User: The target is a bacterial ACT domain-containing protein: MAVKQISVLLGNVPGSFAKLTHILDSEDISTKAVSAASTAEDSTVRLVVNDPERAAAILKSFNFKIEVTPVLAVEVPLHAGGMNAILKPLSKAEINIHYLYTTINRIGKETILIIGVDKLEEAKKILTQNWINLIYDEIYSIP

The starting design is a 63-residue minibinder: GEEELLEAAKARVKWALSLMKEYNIPEADFVLQVPLPDGTVYVYANIQKIGDGYKVVLEVKRN

Predicted structure:
Amino acid sequence: MAVKQISVLLGNVPGSFAKLTHILDSEDISTKAVSAASTAEDSTVRLVVNDPERAAAILKSFNFKIEVTPVLAVEVPLHAGGMNAILKPLSKAEINIHYLYTTINRIGKETILIIGVDKLEEAKKILTQNWINLIYDEIYSIP
Amino acid sequence: GEEELLEAAKARVKWALSLMKEYNIPEADFVLQVPLPDGTVYVYANIQKIGDGYKVVLEVKRN
Repeated sequence: MAVKQISVLLGNVPGSFAKLTHILDSEDISTKAVSAASTAEDSTVRLVVNDPERAAAILKSFNFKIEVTPVLAVEVPLHAGGMNAILKPLSKAEINIHYLYTTINRIGKETILIIGVDKLEEAKKILTQNWINLIYDEIYSIP
Repeated sequence: GEEELLEAAKARVKWALSLMKEYNIPEADFVLQVPLPDGTVYVYANIQKIGDGYKVVLEVKRN
């Protein structure tokens, strides 16, 4: 069981990000977390949304090049060092962290961390052993 | 308000950078928001490892 991330390859096409967001909005797809990175040649958007299967189908129908990948979703502990409590066990187990991003949050509210890793099942086991709260399908219905 | 959001975002970038360096994490993003009577203000941050350093992009958007 894992959270589904949609990765959208936009290339270096002007207006493609605006088109992406417009389509998601018009189809009433709610974005829970977003990561966007650009190079001179390419840009990739990573999304966690309220309905990943419907979103993927919609984006494919508009000829977006997409990939659905499993990712970790982790509740950040509310004490000092909360992010470190997640990252340190993963690093100690030599799990590669490719990227991390957060859900869209109000100041002072709880954060869910989305983490792309090379060894997902091992990472889940390690975090569970360290009393870190893993988030699964709940992420699709957060406010 | 907006000033408080920007200060929170800058503090989080500083903290994120220290963790990314310690754990060799090449990319991180986050979004913070504050609702206002006229709409919601967002601060989007993207941090990418570029060579020996990091590139930080901060954007403020309104809805």

All structures and outcomes discussed here are computed predictions, not experimental measurements.

Where does a binder variant with D to Y at position 29 and F to V at position 30 stand relative to the start?

Advisor: Far behind in predicted binding. Binder D29 hydrogen-bonds to target S35 and A36 and pairs its backbone with target L100 and T102, while binder F30 rests against T102. The variant has no reliable bound pose. Tyrosine may crowd this part of the binder's first strand, or valine may remove needed packing. The start remains the parent, the best design so far, on which the next variant is built.

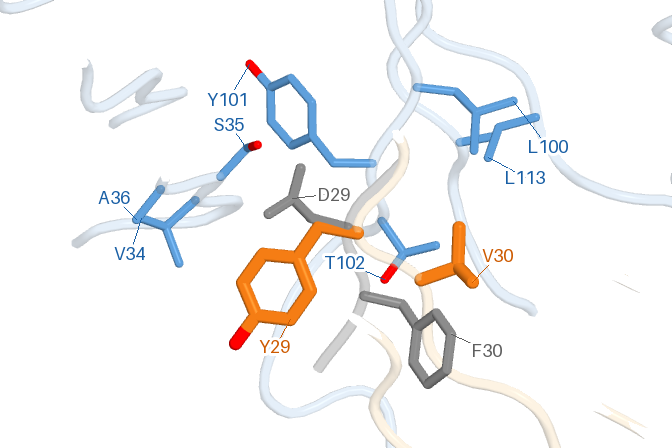
D to Y at position 29 and F to V at position 30 near target S35, A36 and T102, with old side chains gray, new ones orange and target residues blue. Throughout, dashed lines are the polar contacts of just the one model drawn; the text follows the consensus of the predictions, so the two can differ.

User: True or false: E to P at position 27 boosts predicted affinity.

Advisor: False; predicted affinity falls sharply. Binder E27 forms a salt bridge with target R46 and a backbone hydrogen bond with target L100. With proline, no convincing complex emerges. Proline lacks an amide hydrogen and restricts the backbone, so it probably disrupts the pairing between binder and target strands.

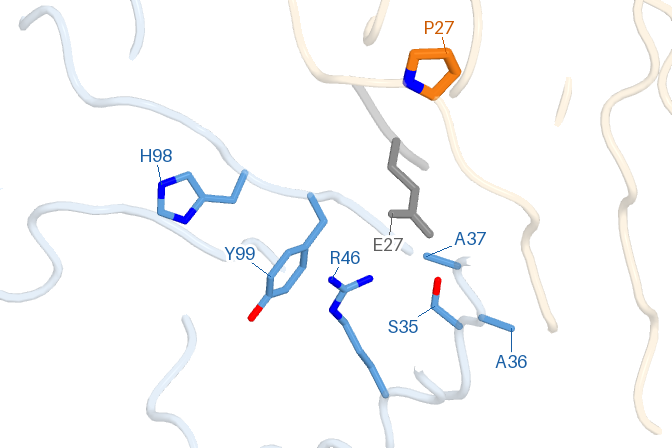
E to P at position 27, near target R46, H98 and Y99.

User: Is D to A at position 29 expected to outperform the parent?

Advisor: Yes, it is predicted to bind better. Alanine gives up the hydrogen bonds to target S35 and A36 but still touches S35 and keeps the backbone pairing. Binder E27 also gains contact with target Y99. A small, neutral side chain may suit this spot because partly burying a charge costs more than those bonds repay. This variant becomes the parent.

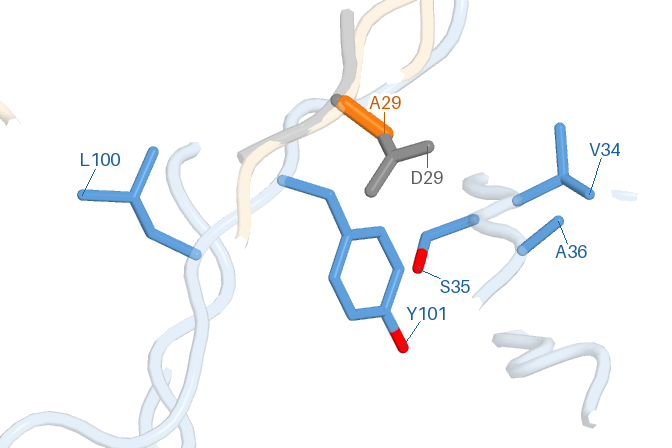
D to A at position 29, beside target S35, A36 and L100.

User: Where does A to F at position 16 with P to D at position 35 stand?

Advisor: Ahead of the parent in predicted binding, so both substitutions carry forward. In the binder's first helix, A16 has no steady target contact, whereas F16 reaches the hydrophobic target residues M83 and L100. Binder D35 replaces proline's packing against target R106 with a salt bridge, and binder W15 gains contact with target L78, H79 and A80. Either substitution, or both, could supply the gain.

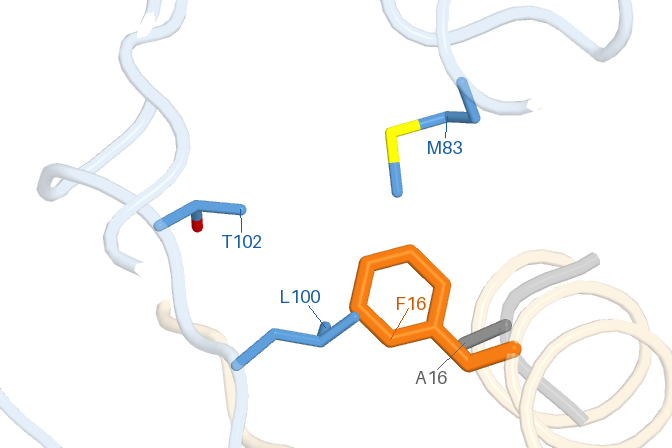
A to F at position 16, with target M83, L100 and T102.

User: True or false: A to L at position 8 with P to A at position 26 raises predicted affinity.

Advisor: False; predicted affinity stays about level, and the parent is kept. Binder position 8 only grazes target I107 with either side chain. In the binder's loop, A26 trades proline's packing against target H98 for a backbone hydrogen bond to it. Other contacts come and go with no evident net benefit.

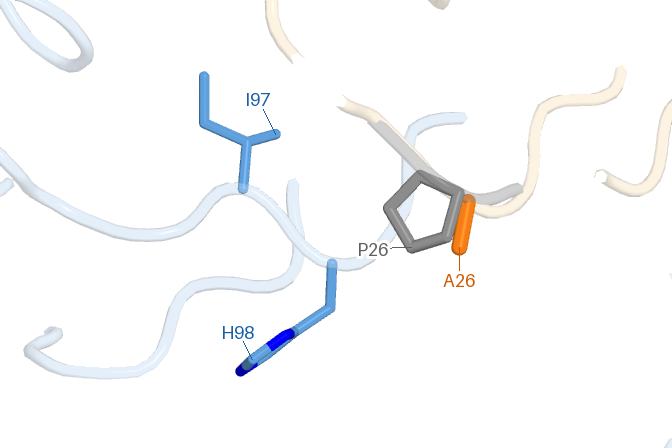
P to A at position 26, beside target I97 and H98.

User: Does R to A at position 12 with D to N at position 35 outperform the parent?

Advisor: No, it is predicted to underperform. Binder R12 lies against target L78 and hydrogen-bonds to target N105, and alanine does neither. Neutral N35 in the binder loses the salt bridge and only brushes target R106. Both substitutions remove contacts, so their shares of the decline are unclear.

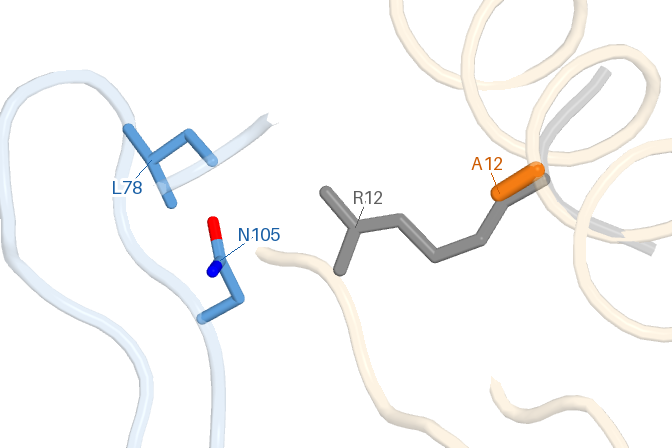
R to A at position 12, with target L78 and N105.

User: How does Y to L at position 23 with I to Y at position 25 compare with the parent?

Advisor: It falls far behind in modelled binding. Binder Y23 hydrogen-bonds to target N84 and lies along N84, L87, K88 and S91 of a target helix; leucine keeps only L87 and K88. Binder Y25 retains isoleucine's contacts with target L87, I97 and L100 and adds a hydrogen bond to the L87 backbone. Its larger, polar-tipped ring may still fit that hydrophobic patch poorly, though this pair cannot separate the two effects.

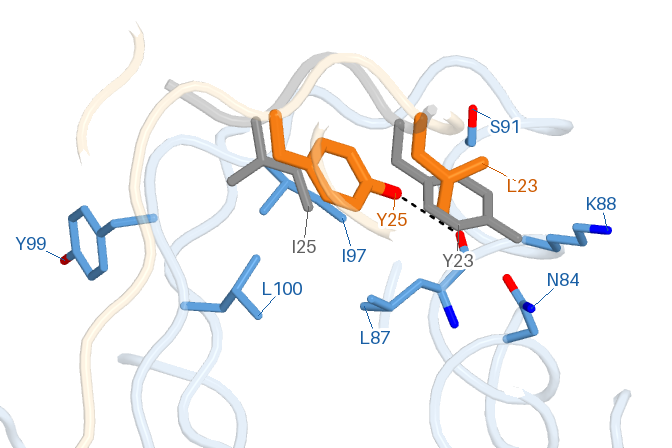
Y to L at position 23 and I to Y at position 25, among target N84, L87, K88, I97 and L100.

User: True or false: Y to L at position 23 with N to W at position 46 boosts predicted affinity.

Advisor: False; it is predicted to stay about level, so neither is kept. Binder L23 again loses target N84 and S91, and in both leucine variants binder E22 gains a salt bridge with target K88. Binder W46 touches target A36 and A37, as asparagine does. This points to tyrosine at position 25 as the likelier cause of the previous drop, unless tryptophan is compensating here.

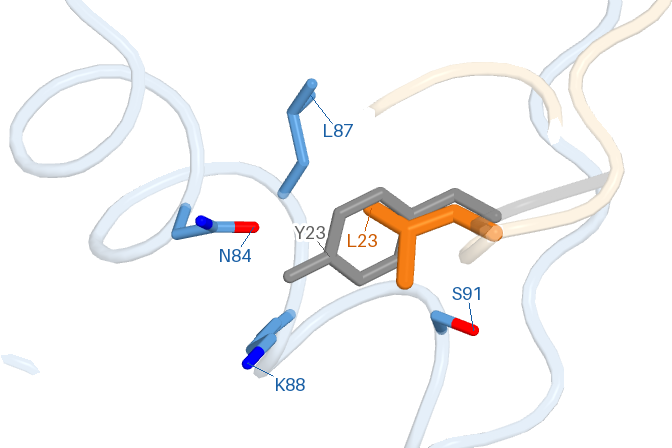
Y to L at position 23, with target N84, L87, K88 and S91.

User: Would V to L at position 31 outperform the parent?

Advisor: No, the two roughly tie in predicted binding, and valine stays. Both residues contact target I104 and pair with the backbone of target N105. Leucine adds a backbone hydrogen bond to target T102, and other hydrogen bonds appear, but binder D35 loses its salt bridge and binder N46 its packing. These shifts may cancel.

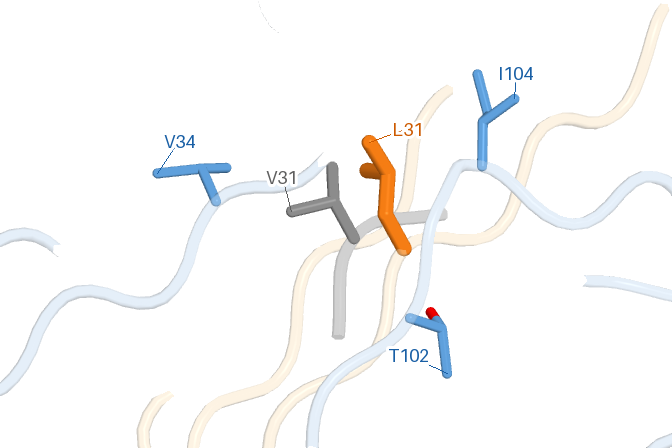
V to L at position 31, near target V34, T102 and I104.

User: Where does A to S at position 8 with E to D at position 59 stand?

Advisor: About level in predicted binding, leaving the parent unchanged. Serine loses a glancing contact with target I107. In the binder's third strand, E59 touches and hydrogen-bonds to target S38, while the shorter aspartate makes no lasting contact. Both interactions appear dispensable.

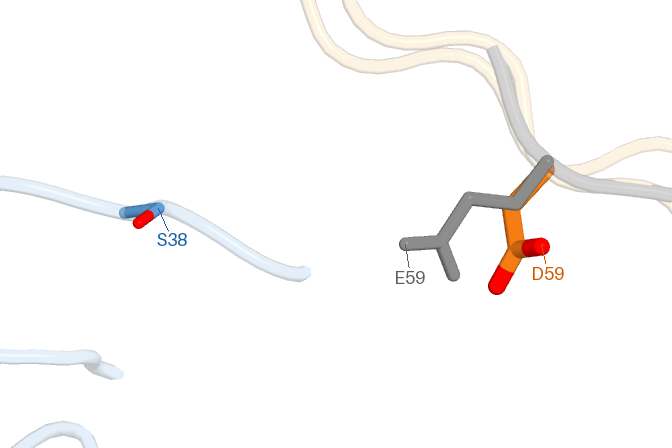
E to D at position 59, near target S38.

User: True or false: F to Y at position 16 with A to R at position 29 increases predicted affinity.

Advisor: False; predicted affinity drops steeply. Binder Y16 keeps target M83 but loses target L100, perhaps because its hydroxyl is ill suited to hydrophobic surroundings. Binder R29 hydrogen-bonds to target S35, but brings positive charge near target R46 and loses the backbone bond to target T102. Repulsion and disturbed strand pairing are plausible causes, although either substitution may contribute.

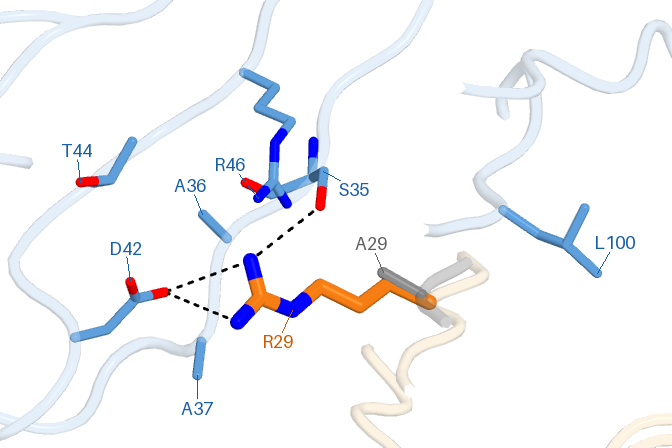
A to R at position 29, with target S35, A36, R46 and L100.

User: Is W to Y at position 15 with Q to Y at position 33 expected to beat the parent?

Advisor: Yes, it is predicted to bind better and becomes the new parent. Binder Y15 gives up tryptophan's contacts with target L78, H79 and A80, but stays against target M83 and hydrogen-bonds to its backbone. Binder Y33 keeps glutamine's contacts along the target loop, adding packing against N105 and a backbone bond to I107. Binder L32 and V34 now touch target I107 too. The ring may seat this end of the strand more snugly, but the credit belongs to the pair.

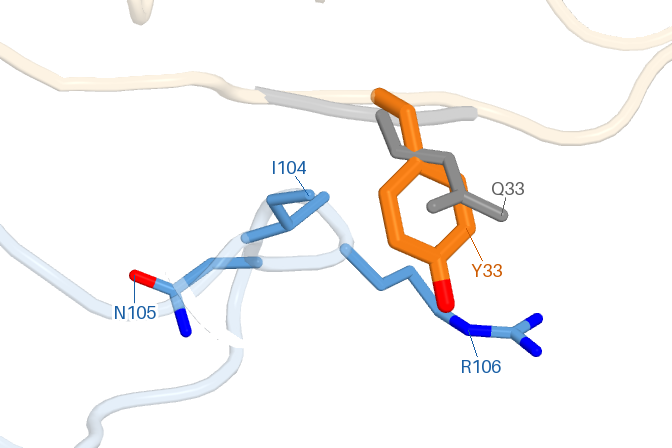
Q to Y at position 33, beside target I104, N105 and R106.

User: Where does Y to F at position 42 stand against this parent?

Advisor: About level in computed binding, so tyrosine stays. Either ring, on the binder's second strand, rests against target I104, suggesting that the hydroxyl adds little.

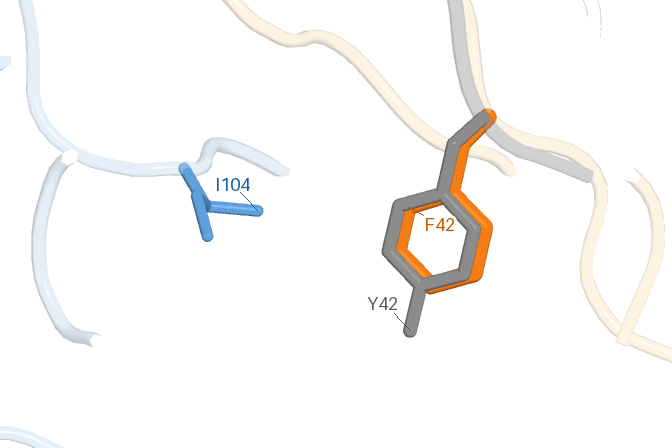
Y to F at position 42, with target I104.

User: True or false: A to K at position 28 improves predicted affinity.

Advisor: False; predicted affinity is far lower. Binder A28 sits against target L100, between two binder residues that pair with the target's backbone. The lysine variant cannot be placed on the target with confidence. A long, charged side chain probably finds neither room nor enough water in this hydrophobic spot.

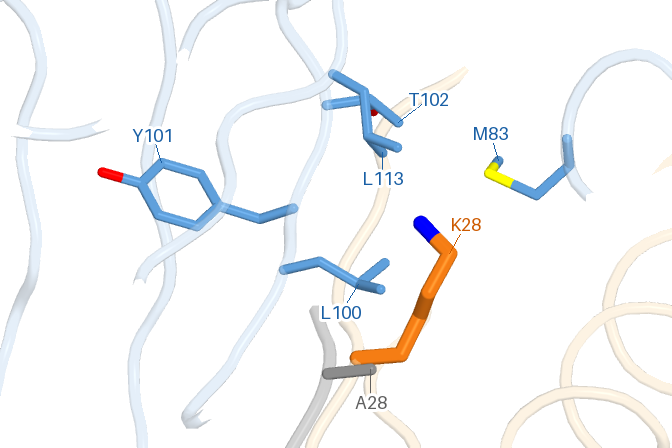
A to K at position 28, among target M83, L100 and T102.

User: Does E to Y at position 27 outperform the parent?

Advisor: No, the prediction is roughly a tie, and glutamate stays. Tyrosine loses the salt bridge to target R46, but hydrogen-bonds to target S35 and leans on target Y99. The backbone bond to target L100 survives, which may be what distinguishes tyrosine from proline here.

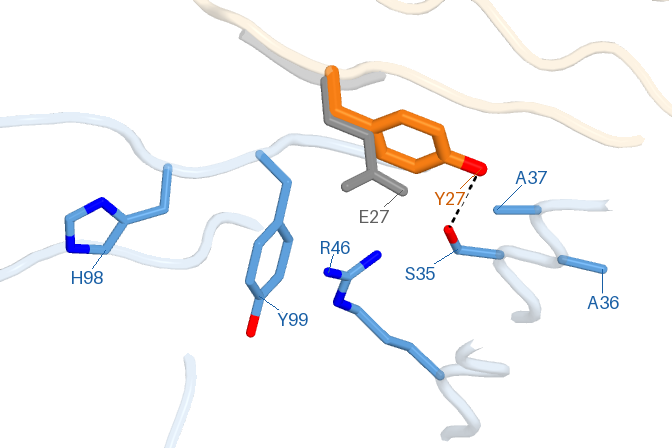
E to Y at position 27, near target S35, R46 and Y99.

User: How does E to V at position 27 with N to E at position 46 compare?

Advisor: It is about level with the parent in predicted binding and is not kept. Binder V27 also exchanges the salt bridge for contact with target Y99 while preserving the backbone bond. Binder E46 still touches target A36, with its hydrogen bond moving from the backbone of A36 to that of A37. The salt bridge to target R46 again looks replaceable.

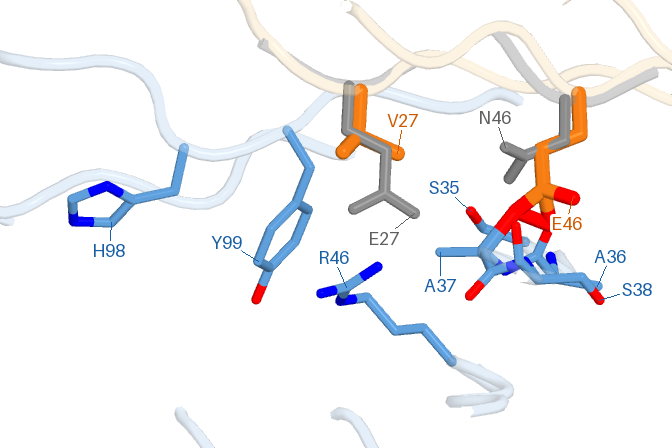
E to V at position 27 and N to E at position 46, with target A36, A37, R46 and Y99.

User: True or false: E to V at position 27 with L to V at position 32 boosts predicted affinity.

Advisor: False; predicted affinity hardly moves, and the parent stands. Binder V27 lacks the salt bridge but touches target A37 and Y99 and remains paired with target L100. At binder position 32, valine contacts target I107 as leucine does, so the smaller hydrophobic side chain seems sufficient.

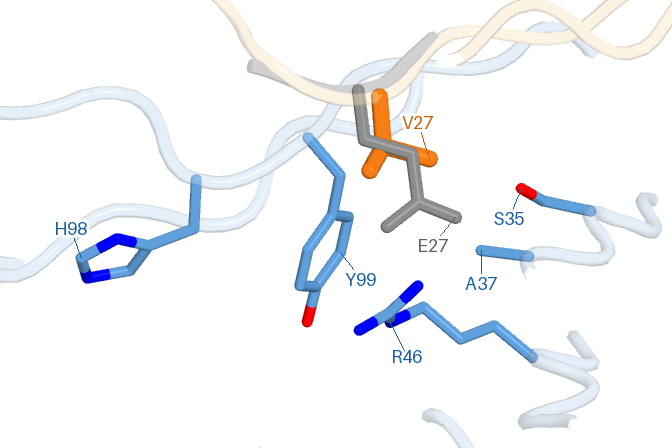
E to V at position 27, near target A37, R46 and Y99.

User: Would P to K at position 26 with Y to W at position 44 outperform the parent?

Advisor: No, they are expected to bind about equally, so neither substitution carries forward. Binder K26 only skims target H98, where proline makes firmer contact. Binder W44 keeps tyrosine's contact with target F17 and extends to target V34, while binder I25 loses target L87. Gains and losses may balance.

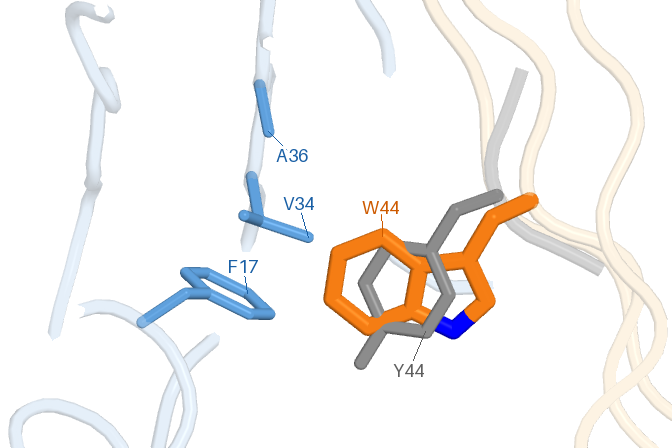
Y to W at position 44, with target F17, V34 and A36.

User: Where does Y to I at position 15 with L to I at position 32 stand?

Advisor: About level in predicted binding, and the parent is retained. Binder I15 contacts target H79 and A80 in place of M83, losing tyrosine's hydrogen bond. Binder I32 leaves target I107 and merely brushes target N105, while binder A8 picks up I107. The contacts do not clearly explain why these losses cost so little.

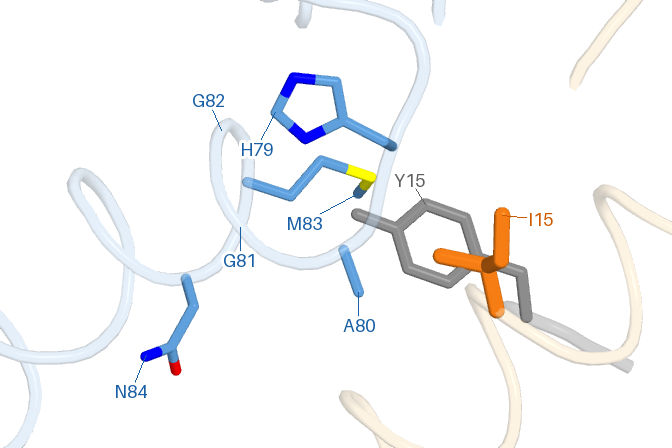
Y to I at position 15, near target H79, A80 and M83.

User: Which design is best overall?

Advisor: The predictions favor this sequence: GEEELLEAAKARVKYFLSLMKEYNIPEAAFVLYVDLPDGTVYVYANIQKIGDGYKVVLEVKRN

It ranks far above the start in predicted binding, with a confidently modelled interface. It carries W to Y at position 15, A to F at position 16, D to A at position 29, Q to Y at position 33 and P to D at position 35.

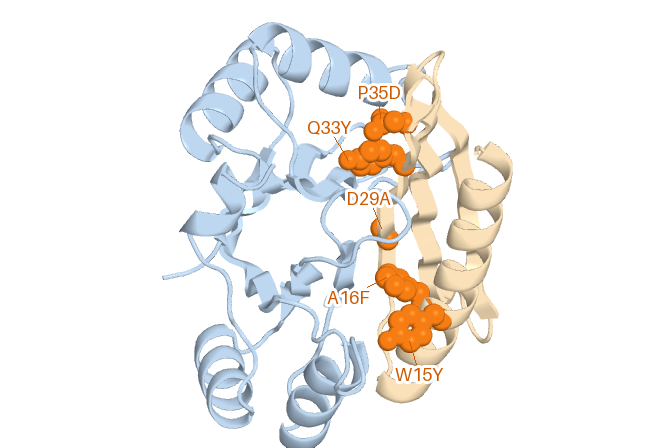
The final complex, with the target pale blue, the binder pale orange and side chains that differ from the start as orange spheres.

User: What does this target want from a binder?

Advisor: The predictions favor a binder strand whose positions 27, 29, 31 and 33 pair with the backbone of target L100, T102, N105 and I107. Small alanines suit binder positions 28 and 29, position 27 accepts glutamate, tyrosine or valine, and position 31 takes valine or leucine.

They also favor hydrophobic cover for target M83, L87 and L100 from binder F16, L19 and I25, flanked by Y15 and Y23. Along the target loop around R106, the favored binder offers an aromatic ring at position 33 and an acid at 35, and keeps R12, though the evidence for these and the helix positions comes from paired substitutions. Binder positions 8, 26, 32, 42, 44, 46 and 59 appear tolerant of the changes tried.

The predictions argue against proline at binder position 27 and lysine at 28 and, less directly, against bulky residues at 29 and tyrosine at 16 or 25.